Student: The target is an AraC effector-binding domain-containing protein from unclassified Alphaproteobacteria, possibly just one domain of it: MTLATVTDLQPQSGAGIEVTCPRPQLVPTIRQTFDRIYKPGALAPGHGHNFILYHGGTPSEITMTVGVLDRAPGGGDADVKAAHAPGGRVITATHWGDYGQMKTTYHALYAEVKARGLKLTPLSLEIYGDWSDDPAKVRTDLYLYLAVGI

The starting minibinder is: QEPPSSYEKQIERLMDQANRYYEEVFVKGGDDDDDEEELLIDYLSLVAAVVALLNGQYRRRERRR

Here is the predicted structure of the unmutated complex.
Amino acid sequence: MTLATVTDLQPQSGAGIEVTCPRPQLVPTIRQTFDRIYKPGALAPGHGHNFILYHGGTPSEITMTVGVLDRAPGGGDADVKAAHAPGGRVITATHWGDYGQMKTTYHALYAEVKARGLKLTPLSLEIYGDWSDDPAKVRTDLYLYLAVGI
Amino acid sequence: QEPPSSYEKQIERLMDQANRYYEEVFVKGGDDDDDEEELLIDYLSLVAAVVALLNGQYRRRERRR
Repeated sequence: MTLATVTDLQPQSGAGIEVTCPRPQLVPTIRQTFDRIYKPGALAPGHGHNFILYHGGTPSEITMTVGVLDRAPGGGDADVKAAHAPGGRVITATHWGDYGQMKTTYHALYAEVKARGLKLTPLSLEIYGDWSDDPAKVRTDLYLYLAVGI
Repeated sequence: QEPPSSYEKQIERLMDQANRYYEEVFVKGGDDDDDEEELLIDYLSLVAAVVALLNGQYRRRERRR
């Protein structure tokens, strides 16, 4: 059972690239962008979690920030800049492992938004946990940013 | 040379699924707002699943540097 929680998220700093792409190119764009970020010299040395901040868009295009938290730009790629996940009121859930069940976690988030009468903004955030040989031990934190009430 | 070829195959499969859902949501569209919302959620969840798998690849590469 996935537990969705309304909470206040603290702002978080990192490094990344802001991109806009046609929606059918979303996955390949994310892959290409992480490939750039992980080239030697693109990030300063350190450790941090991969994240995607979706800014929203039109029906045909989406803007997002692809990045790594707690890292700084290394100087080796001019497009890798300081970036951040903003603070704010969110509804959140943690998904553990079983990537085939990600749909269930997302449906639980949206069902709770509907059940509580909450209003979403276009902004959402995904934070990916540490690597493990056991996929069941990998976490993904999902955040949907909420609008202030009517 | 251990496959993470299992990762690449999973990524390819999920990307194919995401492309099919994209056609249902953004090209063909539904007549009902509820149907369209469910397809959108399903699309987003497939994207998230792919990115979670990609995350594993980048974390493994960084660990081996």

Tutor: All structures and outcomes here are a model's predictions, not laboratory measurements.

Student: The first variant gives the binder leucine in place of Ile41, which rests against the target's Tyr106, His107 and Tyr110, and tyrosine in place of Arg63, which touches the target's Trp131.

Tutor: Predicted binding is unchanged, so the starting design remains the current lead. Leucine keeps all three aromatic partners, while Tyr63 loses the tryptophan, suggesting that contact is dispensable.

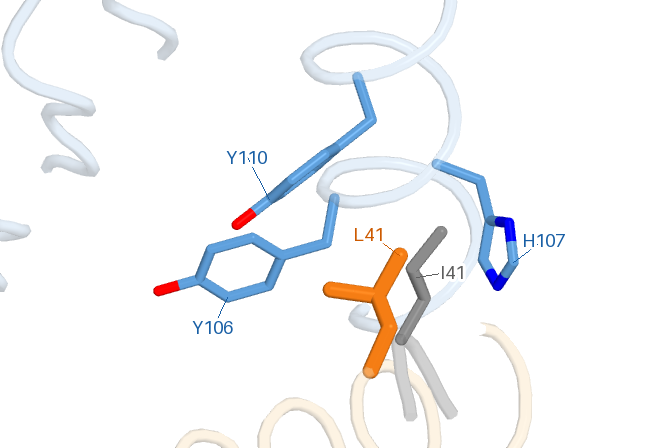
Leucine in place of Ile41 beside target Tyr106, His107 and Tyr110, with the old side chain gray, the new orange and the target blue. These views use one predicted model apiece and draw its polar contacts as dashes; the text goes by what most predictions agree on, which may be fewer bonds.

Student: What about lysine in place of Glu8, salt-bridged to target Arg31, and valine in place of Ala52, against target Tyr99 and Tyr128?

Tutor: It ranks about the same and is set aside. The bridge goes, apparently at little cost, and valine fits against both tyrosines.

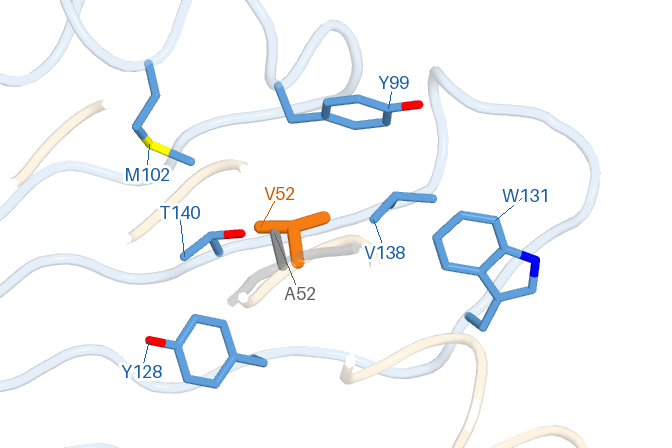
Valine in place of Ala52, near target Tyr99 and Tyr128.

Student: Next come threonine in place of Val51, touching target Ile30, Ile52 and Tyr128, and glutamine in place of Arg59. That arginine bridges to target Asp130, lies against Trp131, and hydrogen-bonds to Tyr38 and the Gly48 backbone.

Tutor: This variant is predicted to bind more tightly and becomes the current lead. Threonine loses Ile30. Glutamine lies against Asp130 and Trp131 and hydrogen-bonds to the backbones of Gly129 and Trp131. Its shorter amide may suit that target loop, though the changes come together.

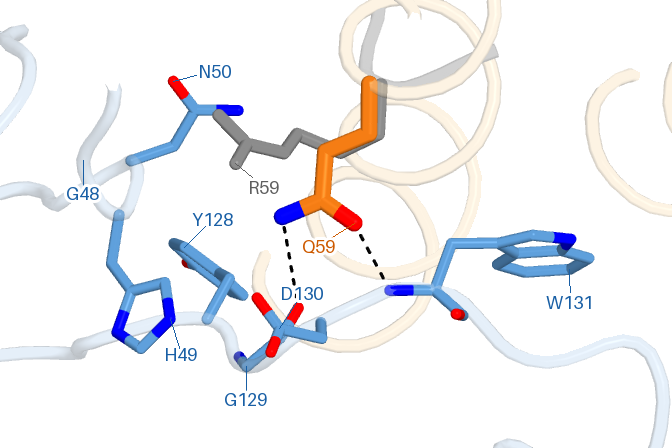
Glutamine in place of Arg59, near target Gly129, Asp130 and Trp131.

Student: Suppose we have phenylalanine in place of both Ile11 and Tyr43, and arginine in place of Leu53. Respectively, they graze target Arg31, hydrogen-bond to the Arg23 backbone and touch Tyr99.

Tutor: It ranks far worse, with no reliable complex modelled, and is dropped. Phenylalanine lacks the hydroxyl for that bond, and arginine puts charge at a nonpolar contact, but the cause is uncertain.

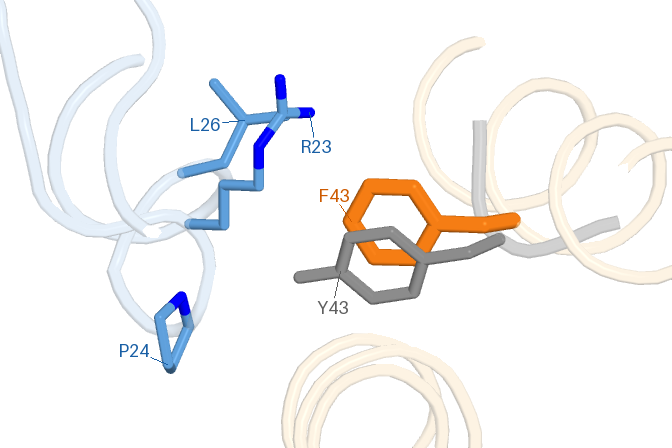
Phenylalanine in place of Tyr43, near target Arg23, Pro24 and Leu26.

Student: And phenylalanine in place of Tyr7, which brushes target Trp131, leucine in place of Ile11, near Arg31, and asparagine in place of Ala52, against the two tyrosines?

Tutor: The predicted effect is strongly negative, and the binder's placement becomes uncertain. Asparagine may be too large or polar there, though Ile11 changes in this and the previous variant.

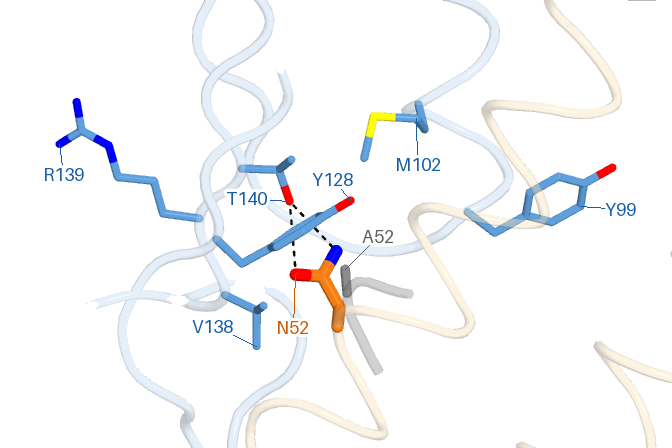
Asparagine in place of Ala52, near target Tyr99 and Tyr128.

Student: How about tryptophan in place of Tyr43, bonded to target Arg23, threonine in place of Ser45, against target Met102 and Lys103, and tyrosine in place of Arg65, which has no partner?

Tutor: The modelled interaction gets weaker, so the lead stands. Thr45 keeps its neighbours and Tyr65 finds none. Trp43 touches target Leu26 but loses the backbone bond, a plausible cost despite new contacts elsewhere.

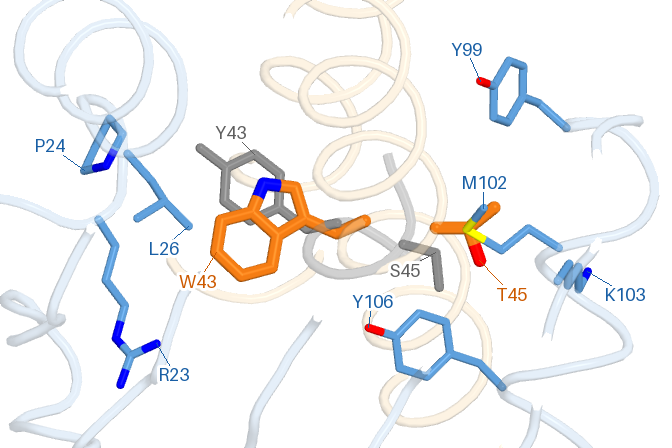
Threonine in place of Ser45 and tryptophan in place of Tyr43, near target Arg23, Leu26, Met102 and Lys103.

Student: Neither Glu8 nor Gln10 holds a contact in the current lead. What of aspartate in place of Glu8 and glutamate in place of Gln10?

Tutor: The ranking hardly moves, and neither is kept. Both stay clear of the target, which probably explains it.

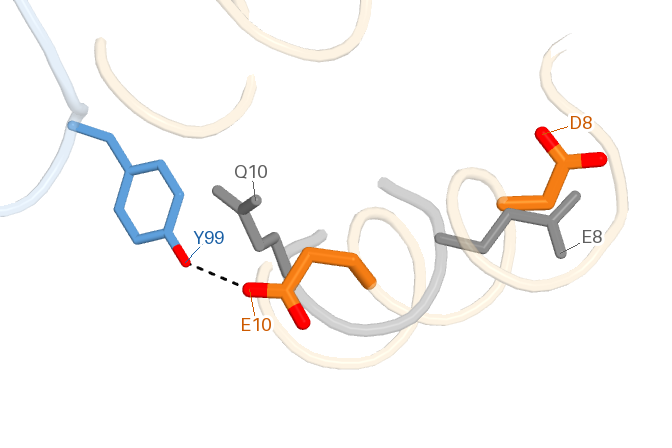
Glutamate in place of Gln10 and aspartate in place of Glu8, with target Tyr99.

Student: Take valine in place of Ser45, tyrosine in place of Thr51 and histidine in place of Asn55. Serine meets target Met102 and Lys103, and threonine Ile52 and Tyr128. Asparagine touches Tyr128 and hydrogen-bonds to Asn50 and the Gly129 backbone.

Tutor: It is predicted to bind much more weakly, with no trustworthy arrangement, and is discarded. The rings may crowd the target's strands and disrupt asparagine's bonds.

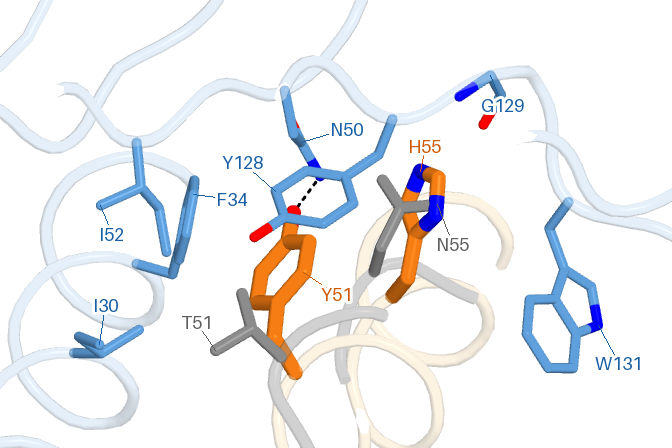
Histidine in place of Asn55 and tyrosine in place of Thr51, near target Asn50, Ile52 and Tyr128.

Student: What about methionine in place of Glu37, which skims target Lys114, and valine in place of Ile41, now against His107 and Tyr110?

Tutor: That ranks worse. Methionine finds no partner, while valine touches both rings and Tyr106. The contacts don't explain the decline, though valine offers less nonpolar surface.

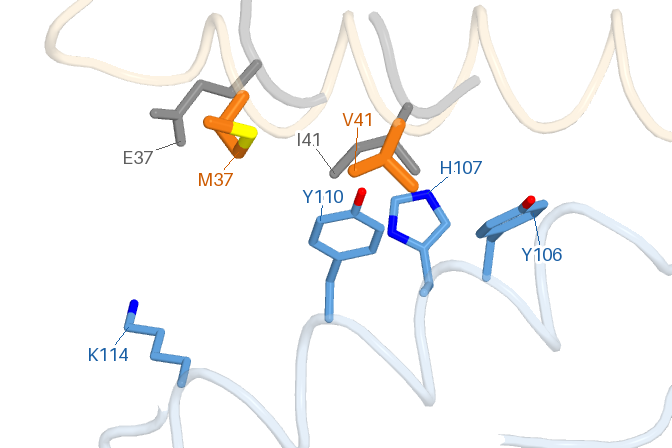
Valine in place of Ile41 and methionine in place of Glu37, near target Tyr106, His107, Tyr110 and Lys114.

Student: Then methionine in place of Phe26, against target Arg23 and Pro24, with valine back in place of Thr51, beside Ile52 and Tyr128?

Tutor: The predicted effect is negligible, leaving the lead in place. Methionine shifts to target Pro59 and valine regains Ile30. This hints that Gln59 drove the earlier gain.

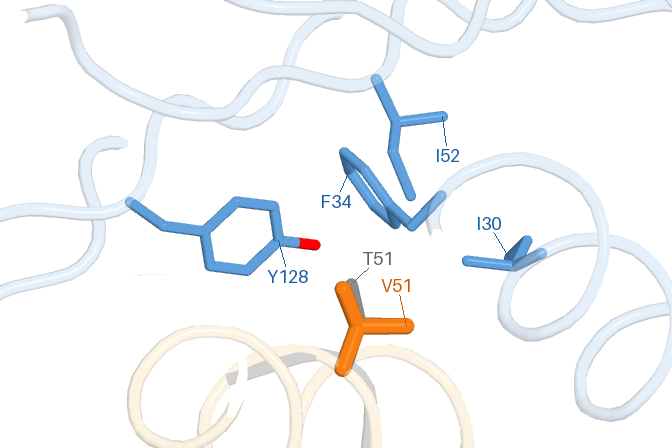
Valine in place of Thr51, near target Ile30, Ile52 and Tyr128.

Student: Consider aspartate in place of the contact-free Glu2, tyrosine in place of Asn55 and lysine in place of Gln59. Both amides hydrogen-bond to the target's Gly129 backbone.

Tutor: Binding is predicted to be weaker. Asp2 stays free, Tyr55 merely touches target Asn50, and Lys59 bonds to the Gly48 backbone. Losing both amides' hydrogen bonds is the likely cost.

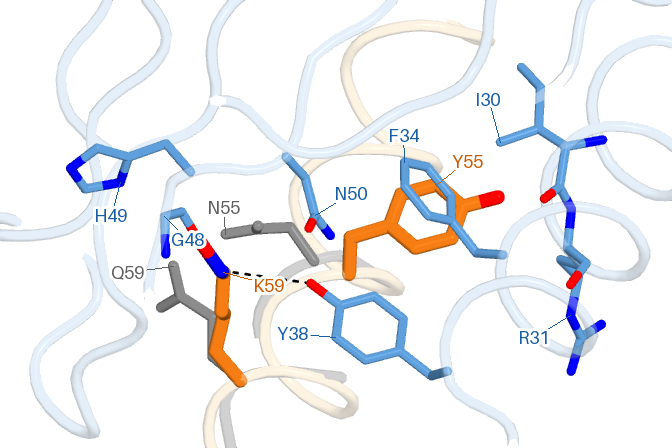
Tyrosine in place of Asn55 and lysine in place of Gln59, near target Gly48 and Asn50.

Student: And serine in place of Gln1, phenylalanine in place of Tyr21 and valine in place of Leu53? The first two graze target Asp133 and Lys103, respectively, and leucine meets Tyr99.

Tutor: It ranks level with the lead, which stays. The faint contacts vanish, while valine keeps Tyr99, so a smaller nonpolar residue seems sufficient.

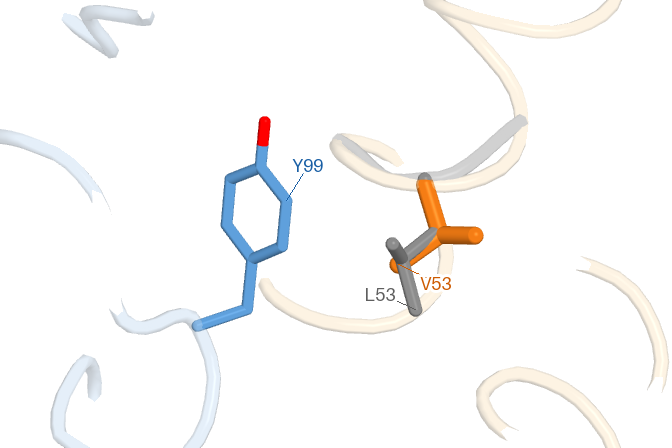
Valine in place of Leu53, beside target Tyr99.

Student: What happens with phenylalanine in place of Ala52, against target Tyr99 and Tyr128, and leucine in place of Gln59, bonded to the target's loop?

Tutor: The modelled interaction gets far weaker, and no dependable complex emerges. A ring may not fit where valine did, and leucine's side chain cannot hydrogen-bond. Either could be responsible.

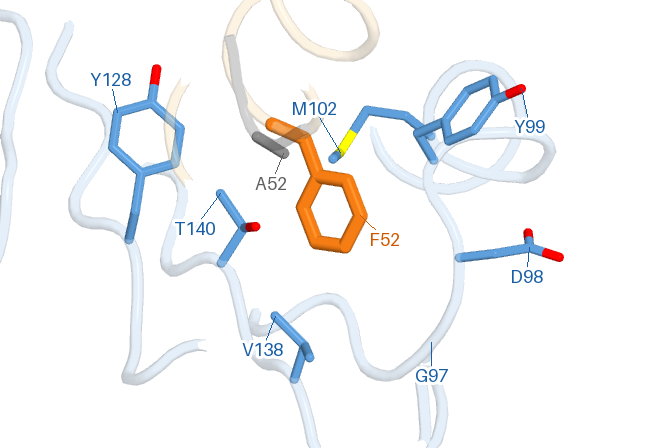
Phenylalanine in place of Ala52, near target Tyr99, Met102 and Tyr128.

Student: How about phenylalanine in place of Tyr7, brushing target Trp131, now with alanine in place of Ser45, beside Met102 and Lys103?

Tutor: Predicted binding holds steady, and the lead is retained. Phe7 makes no lasting contact, while alanine keeps both neighbours and adds Tyr106. Serine's hydroxyl seems unnecessary, and Phe7 alone probably doesn't explain the earlier collapse.

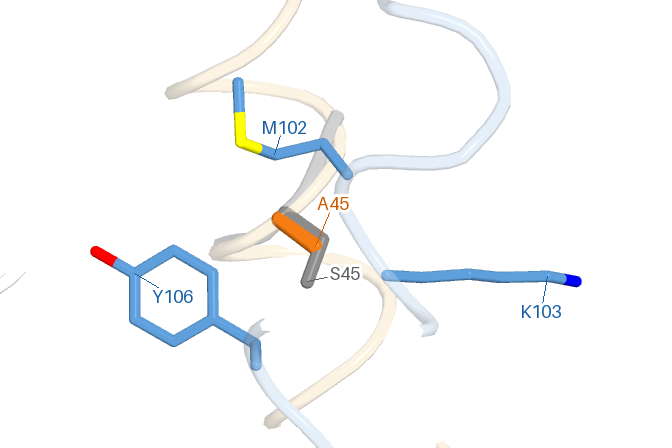
Alanine in place of Ser45, near target Met102, Lys103 and Tyr106.

Student: Next are alanine in place of Glu38, against target His107, methionine in place of Leu54, against Arg31, and glutamate in place of Gln59, beside Asp130 and Trp131.

Tutor: The predicted effect is negative. Alanine scarcely reaches His107, and methionine keeps Arg31. Glutamate still bonds to the Trp131 backbone but sits close to Asp130, where like charges probably repel.

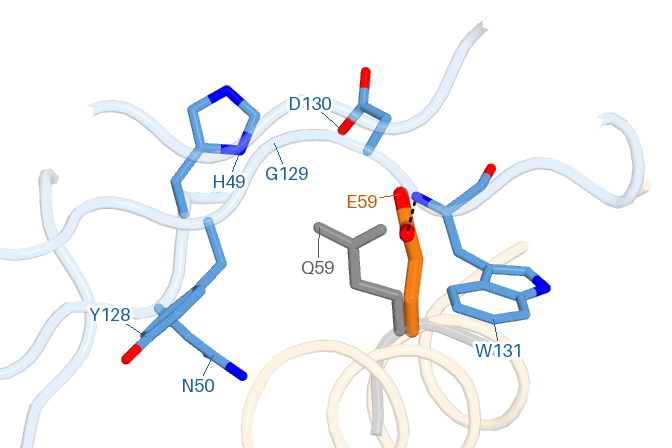
Glutamate in place of Gln59, near target Asp130 and Trp131.

Student: What of phenylalanine in place of Gln1, grazing target Asp133, leucine in place of Tyr43, bonded to Arg23, and tyrosine in place of Arg61, salt-bridged to Asp35?

Tutor: It ranks worse and is dropped. Phe1 and Leu43 have no steady partners, and Tyr61 only skims target Tyr38. The lost polar links may explain it, and every variant replacing Tyr43 has fallen behind.

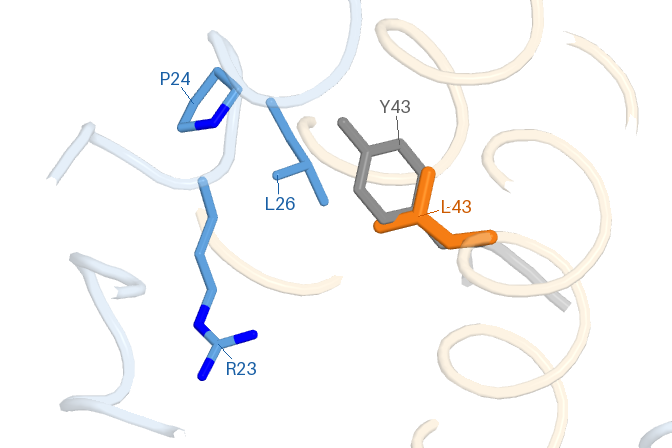
Leucine in place of Tyr43, near target Arg23, Pro24 and Leu26.

Student: And leucine in place of Tyr7, brushing target Trp131, glutamate in place of the contact-free Gln10, and tyrosine in place of Gln57, grazing target Arg31?

Tutor: This variant is predicted to bind far more tightly and becomes the current lead. Leu7 settles against Trp131, while Glu10 and Tyr57 hold no steady contact. Elsewhere, the binder's Met15 gains Arg31, Tyr22 gains Arg23 and Tyr58 bonds to the Asp35 backbone, though Phe26 loses Arg23 and Gln59 loses Gly129. Leucine may seat the first helix better, but no change is isolated.

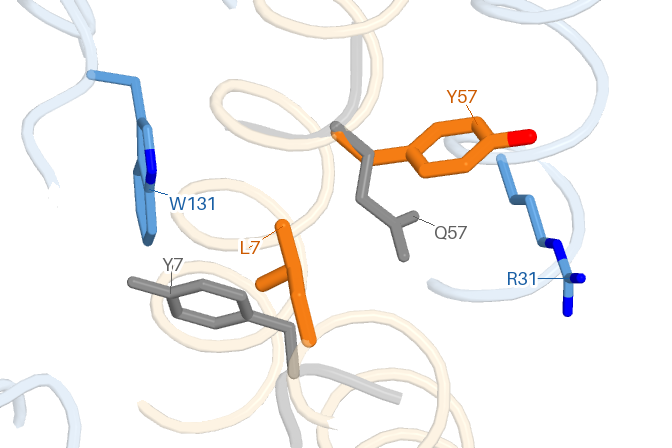
Leucine in place of Tyr7 and tyrosine in place of Gln57, with target Arg31 and Trp131.

Student: Which design is best overall?

Tutor: That one, which ranks far better than the start and carries Leu7, Glu10, Thr51, Tyr57 and Gln59: QEPPSSLEKEIERLMDQANRYYEEVFVKGGDDDDDEEELLIDYLSLVAAVTALLNGYYQRRERRR

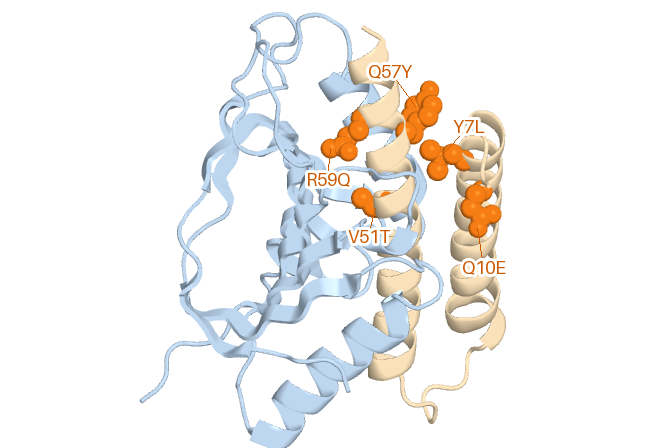
The final complex, with the target pale blue, the binder pale orange and the changed side chains as orange spheres.

Student: So what does this target want?

Tutor: The predictions favor a binder whose second helix carries most of the interface. They favor isoleucine or leucine at 41 against the target's aromatic patch, small residues at 45, 51 and 52, and leucine or valine at 53 against target Tyr99. Tyr43, Asn55 and Gln59 supply hydrogen bonds to the target's backbone, and the binder's Asp42 and Tyr58, never varied, bond to target His107 and Asp35. On the first helix, leucine at 7 against target Trp131 looks useful.

Although the changes come in groups, the predictions argue against rings at 51, 52 or 55, asparagine at 52, arginine at 53, a charged or purely nonpolar residue at 59, and replacing Ile11 or Tyr43.